Side-chain changes in a minibinder against a Plasmodium RESA N-terminal domain-containing protein

Target sequence: MSNTGDCLDHYIKAVDEGGSHVDSEPEKTLETLYKVFEEIIKILAYHHNVEDVMSRVEFFGEWSIEDLTNTINQLSEVYGEEIILLWDDILAFYTLNEKDPSKIKEMLDLFKIFLIKISSEICREK

Starting binder sequence: VIFFRDYRLIRKEDRELYKKAKIELLELKHKEKDNPPAKEIYEALQKIVKESLEELIEEVKEKKQ

The target is a Plasmodium RESA N-terminal domain-containing protein from Thermoprotei, possibly just one domain of it, and the binder is a helical miniprotein of 65 residues. No experiment backs the structures or binding outcomes described here; all are computed predictions.

The site is mostly helical. The binder's second helix lays Lys22, Leu25, Leu26 and Lys29 along a largely nonpolar surface that includes target Leu91, Ala92, Tyr94 and Thr95. Its first helix reaches target Leu85, Asp89 and Leu110, and its third meets target Thr95 and Leu96. Each design is made from the best one so far, called the parent, beginning with the starting binder.

The first design combines Arg8→Lys, Leu26→Lys and Lys50→Arg, and predicted binding is much weaker. In the parent, Arg8 rests against target Leu85, Lys50 only grazes target Leu96 and Asn97, and Leu26 sits among target Tyr34, Ile65, Tyr94 and Thr95. The variant cannot be placed reliably on the target. Burying a charge at position 26 is the likeliest cause, since the other swaps are conservative, but no change is tested alone.

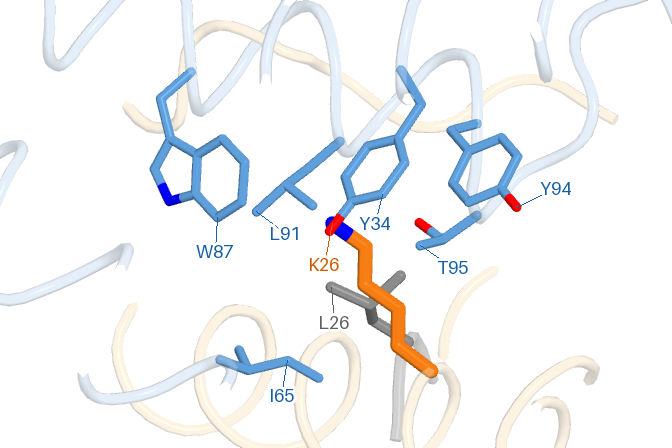
Leu26→Lys is overlaid on the parent's pose near target Tyr34, Ile65, Tyr94 and Thr95, with the old side chain gray, the new one orange and target residues blue. Dashes in these pictures mark polar contacts in a single prediction; the text counts only contacts that most of the models share.

With Lys22→Thr, Ile23→Ser and Lys29→Val, predicted binding is much weaker, and no dependable complex emerges. The parent's Lys22 hydrogen-bonds to the backbone of target Asp88 and lies across target Leu91 and Ala92. Its Ile23 skims the site, and its Lys29 leans on target Tyr94. All three replacements are shorter, so together they may leave the second helix with too little reach.

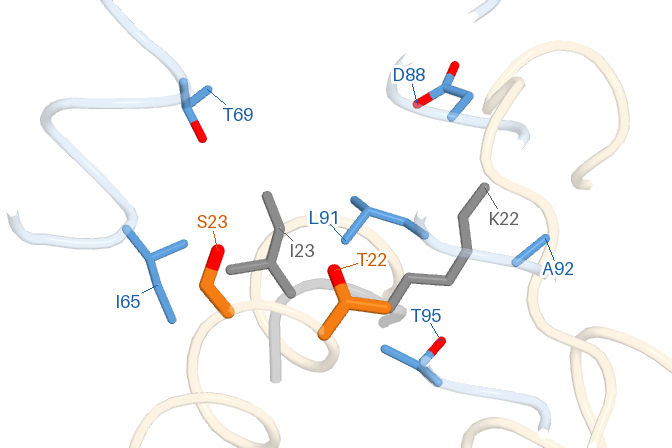
Lys22→Thr and Ile23→Ser are overlaid on the parent's pose near target Ile65, Asp88, Leu91 and Ala92.

Ile23→Phe alone makes predicted binding much weaker. The isoleucine only brushes target Ile65, Thr69 and Leu91, yet with phenylalanine the binder has no convincing placement. A light contact need not mean spare room, and the rigid ring may not fit here.

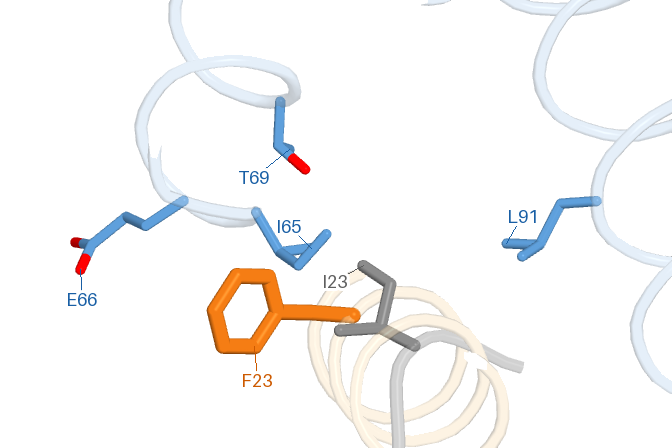
Ile23→Phe is shown beside target Ile65, Glu66, Thr69 and Leu91.

In the first helix, Phe4→Glu gives much weaker predicted binding. The parent's ring lies against target Asp89 and Leu110, whereas the variant's position on the target is uncertain. Glutamate plausibly costs twice, removing nonpolar cover from the leucine and bringing a negative charge up to the aspartate.

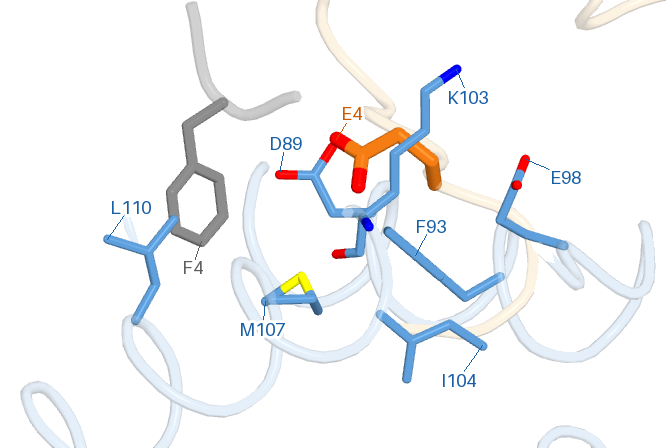
Phe4→Glu is overlaid on the parent's pose near target Asp89, Phe93 and Leu110.

Next door, Phe3→Tyr leaves predicted binding about the same, and the change is not kept. This loop phenylalanine touches target Lys103, while the tyrosine holds no lasting contact, so that interaction appears to contribute little.

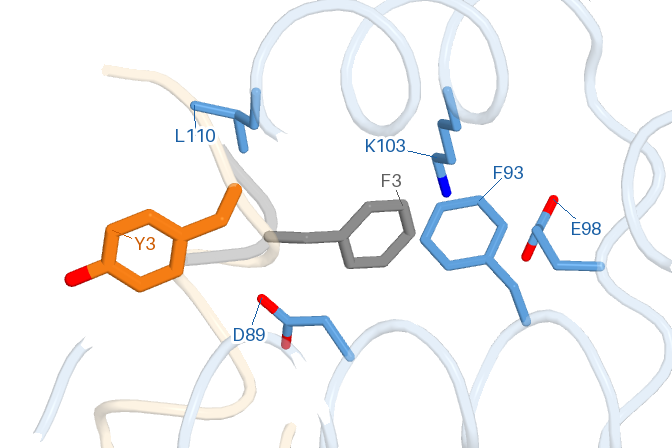
Phe3→Tyr is shown with target Phe93, Glu98 and Lys103.

The next design carries Val1→Lys, Lys29→Phe and Gln46→Trp, and its predicted binding is much weaker, with no trustworthy bound arrangement. In the parent, Val1 has no regular partner, Lys29 meets target Tyr94, and Gln46 hydrogen-bonds to the backbone of target Thr95 while touching target Leu96. Tryptophan could break that bond and crowd the surface, though its effect cannot be separated from the others.

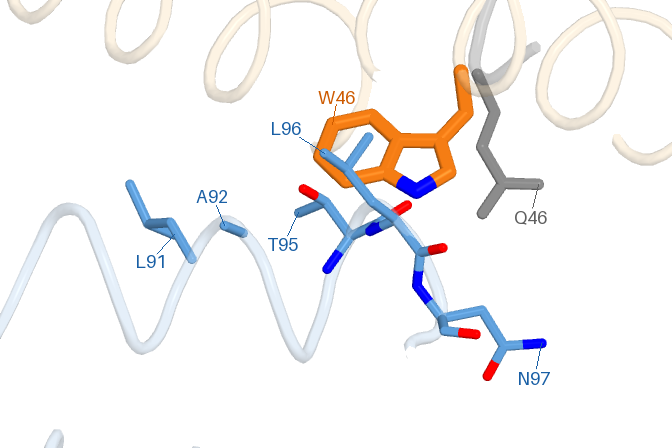
Gln46→Trp is overlaid on the parent's pose near target Thr95, Leu96 and Asn97.

Tyr42→Phe, in the third helix, makes predicted binding stronger, and this design becomes the parent. Removing the hydroxyl gives up a hydrogen bond to the backbone of target Thr95 and leaves only a glancing contact. The contacts do not explain the gain. One possibility is that the bond never repaid the cost of stripping water from the hydroxyl.

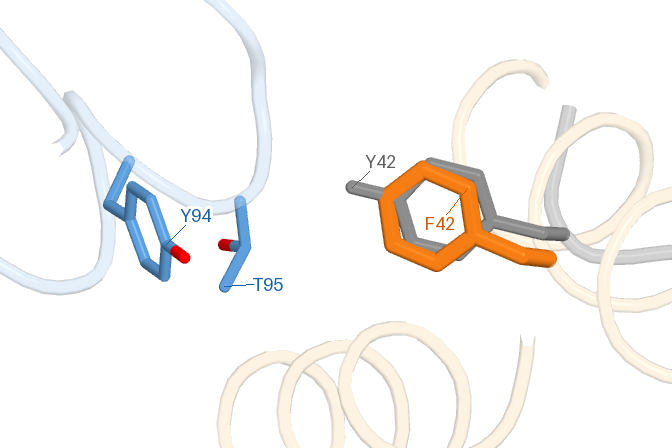
Tyr42→Phe is shown beside target Tyr94 and Thr95.

After Ile10→Arg, predicted binding is much weaker, and the complex can no longer be modelled with confidence. Binder Ile10 lies in a loop and has no persistent target contact, so the interface offers no direct explanation. It may help hold the binder's own fold together.

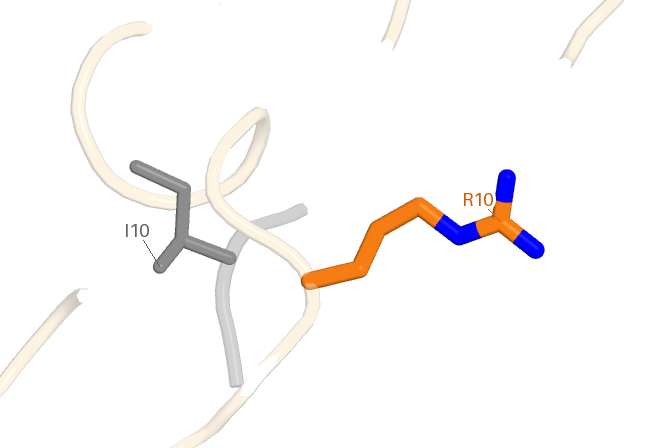
Ile10→Arg is shown with no target residue close enough to draw.

Lys19→Arg yields stronger predicted binding and is carried forward. The lysine, in the second helix, simply rests against target Asp88. Arginine keeps that contact, forms a salt bridge with the aspartate and reaches target Trp87. Its broad, flat guanidinium group suits both a carboxylate and an aromatic neighbour, which may explain the gain. A salt bridge also appears between binder Arg15 and target Glu81.

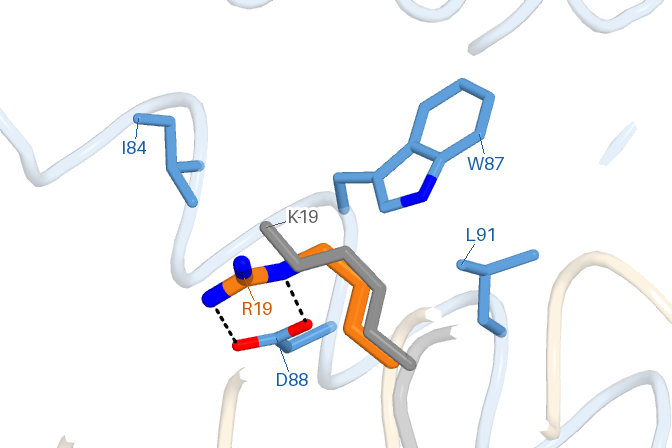
Lys19→Arg is shown with target Ile84, Trp87, Asp88 and Leu91.

With Ile23→Leu, predicted binding is essentially unchanged, so the parent stays. Leucine settles against target Trp87 and Leu91, which isoleucine only brushes, but the closer contact brings no evident benefit. Set beside the phenylalanine result, this suggests that the position tolerates a different aliphatic shape better than extra bulk.

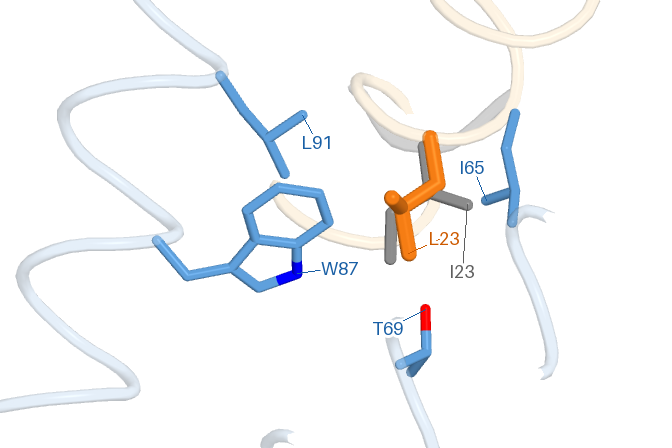
Ile23→Leu is shown among target Ile65, Thr69, Trp87 and Leu91.

Lys22→Leu leaves predicted binding level with the parent's and is not adopted. Leucine loses the hydrogen bond to the backbone of target Asp88, keeps target Leu91 and Ala92, and adds target Leu96. Elsewhere, binder Phe3 gains target Leu96 and binder Ile23 gains target Ile65, while binder Arg19 leaves target Trp87. The gains and losses seem to cancel.

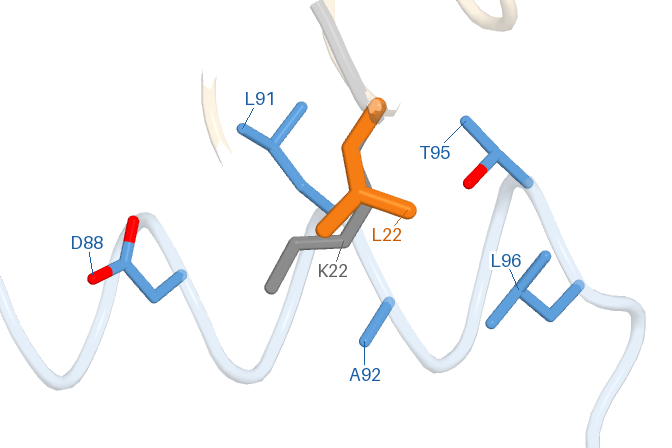
Lys22→Leu is shown with target Asp88, Leu91, Ala92 and Leu96.

A turn along the helix, Leu25→Tyr makes predicted binding much weaker. The leucine sits against target Thr95, and the variant finds no reliable fit. A long aromatic side chain may be too large for this space.

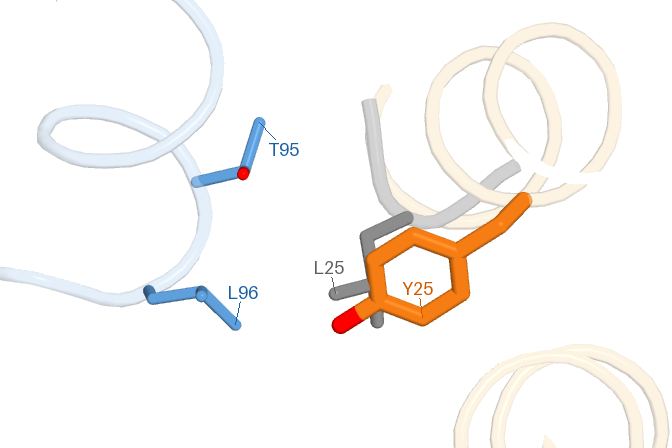
Leu25→Tyr is shown beside target Thr95 and Leu96.

Leu25→Ser puts a small residue at the same position, and predicted binding is much weaker here too, with the placement unresolved. Serine is unlikely to crowd anything, but it probably cannot cover target Thr95 as leucine does. Excess bulk therefore cannot be the whole story at this position.

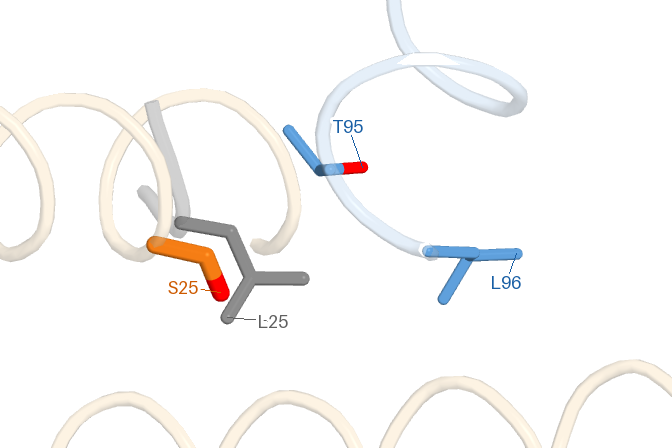
Leu25→Ser is shown beside target Thr95 and Leu96.

Near the binder's amino terminus, Ile2→Arg makes no appreciable difference to predicted binding and is left behind. The isoleucine touches target Lys103, and the arginine finds no stable partner. As at binder position 3, contact with this lysine looks dispensable.

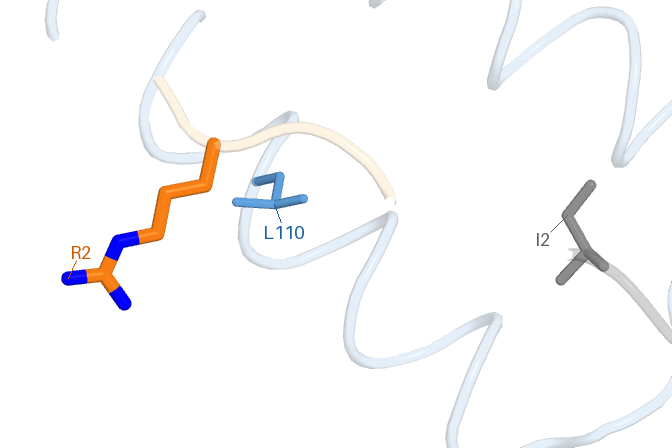
Ile2→Arg is shown near target Leu110, with the parent overlaid on the new pose.

For Leu25→Lys, predicted binding is much weaker, and no credible complex is obtained. Lysine has a long hydrocarbon stem, but it is unbranched and ends in a charge. Taken with tyrosine and serine, it suggests that the space against target Thr95 needs both leucine's approximate size and its nonpolar character.

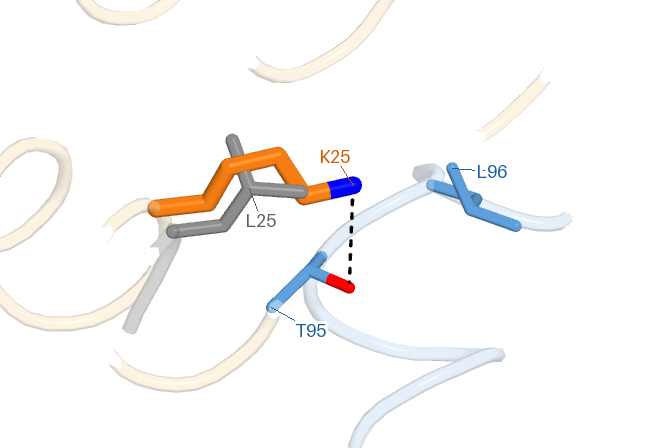
Leu25→Lys is shown beside target Thr95 and Leu96.

Together, Tyr18→Ile, Lys22→Leu and Glu24→Thr give stronger predicted binding, and all three pass into the new parent. Leu22 again trades the backbone bond at target Asp88 for nonpolar contact spanning target Leu91, Ala92 and Leu96. Binder positions 18 and 24 have no sustained target contact before or after. The first helix's contacts shift: Tyr7 now meets target Leu85 and hydrogen-bonds to target Asp88, while Phe4 loses target Phe93 and Glu106, and Arg8 loses a salt bridge to target Asp89. Since Lys22→Leu alone is neutral, the gain seems to need one or both companions, perhaps through how the binder's helices sit together.

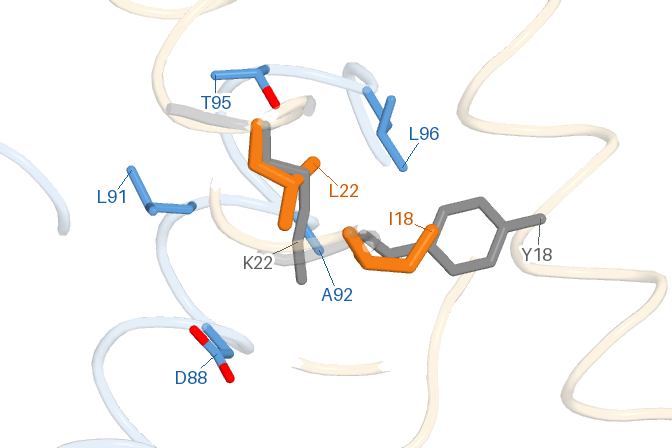
Lys22→Leu and Tyr18→Ile are shown with target Asp88, Leu91, Ala92 and Leu96.

Val1→Gln keeps predicted binding about where it is, and the parent stands. In this parent, Val1 lies against target Glu98 and makes a backbone hydrogen bond with it, whereas glutamine only grazes target Lys103. Binder Phe4 regains target Phe93, and binder Ile2 loses target Ala92. The tip of the chain again seems able to rearrange at little cost.

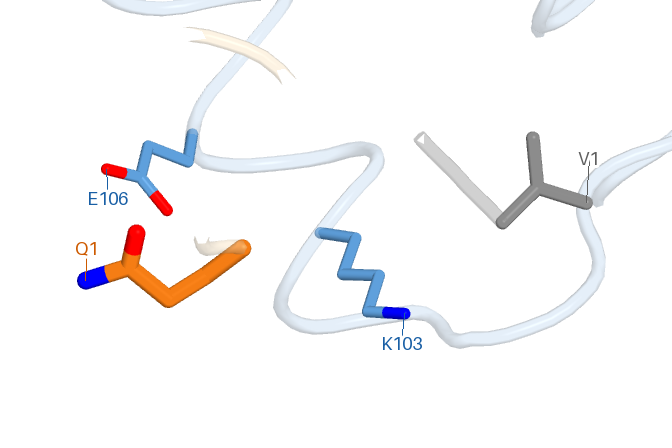
Val1→Gln is shown near target Lys103 and Glu106, with the parent overlaid on the new pose.

Combining Tyr7→Phe, Leu22→Lys and Lys29→Arg makes predicted binding much weaker, even though new polar contacts form. Lys22 recovers its hydrogen bond to the backbone of target Asp88 and adds a salt bridge to that residue. Arg29 hydrogen-bonds to target Asn97 and the backbone of target Tyr94, and binder Arg8 pairs again with target Asp89. Against this, Phe7 loses target Leu85 and the hydrogen bond to target Asp88, position 22 loses target Leu96, and binder Leu26 loses target Leu91 and Thr95. Exposed polar bonds may be poor compensation for looser central packing, but no single change can be blamed.

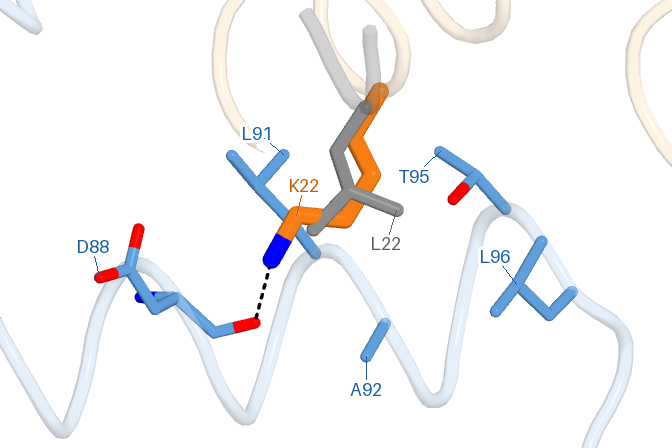
Leu22→Lys is shown with target Asp88, Leu91, Ala92 and Leu96.

The best design overall carries Tyr18→Ile, Lys19→Arg, Lys22→Leu, Glu24→Thr and Tyr42→Phe. Its predicted binding is much stronger than the starting binder's, and its interface is modelled with confidence.

Final binder sequence: VIFFRDYRLIRKEDRELIRKALITLLELKHKEKDNPPAKEIFEALQKIVKESLEELIEEVKEKKQ

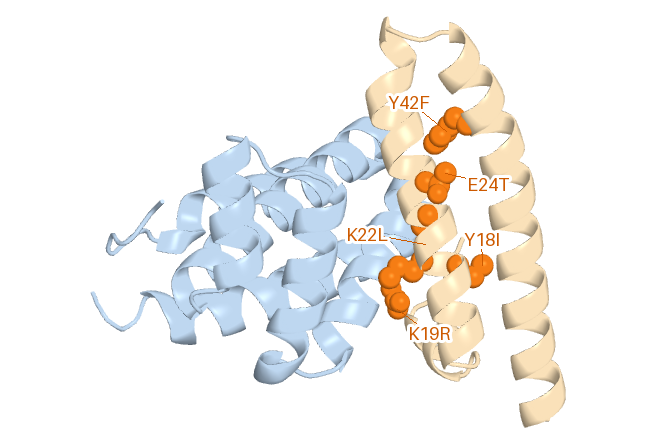
The whole final complex is shown with the target pale blue, the binder pale orange and the side chains that differ from the start as orange spheres.

For this target, the predictions favor a closely fitted aliphatic face on the binder's second helix: Leu25 against target Thr95, and Leu26 among target Tyr34, Ile65, Leu91, Tyr94 and Thr95. Binder position 23 accepts isoleucine or leucine, and Leu22 is favored in the company of Ile18 and Thr24. Around this centre, they favor Arg19 paired with target Asp88, Phe4 against target Asp89 and Leu110, and phenylalanine over tyrosine at position 42. The best model also has binder Tyr7, Arg15, Lys29 and Gln46 meeting target Asp88, Glu81, Tyr94 and Thr95 respectively, though none is tested alone.

The binder's first three positions tolerate the single changes tried. The predictions disfavor an acid at position 4, an aromatic ring at 23, and a bulky, small polar or charged residue at 25. They also argue for keeping binder Ile10, although it lies off the interface, and against giving up central nonpolar packing for extra hydrogen bonds and salt bridges.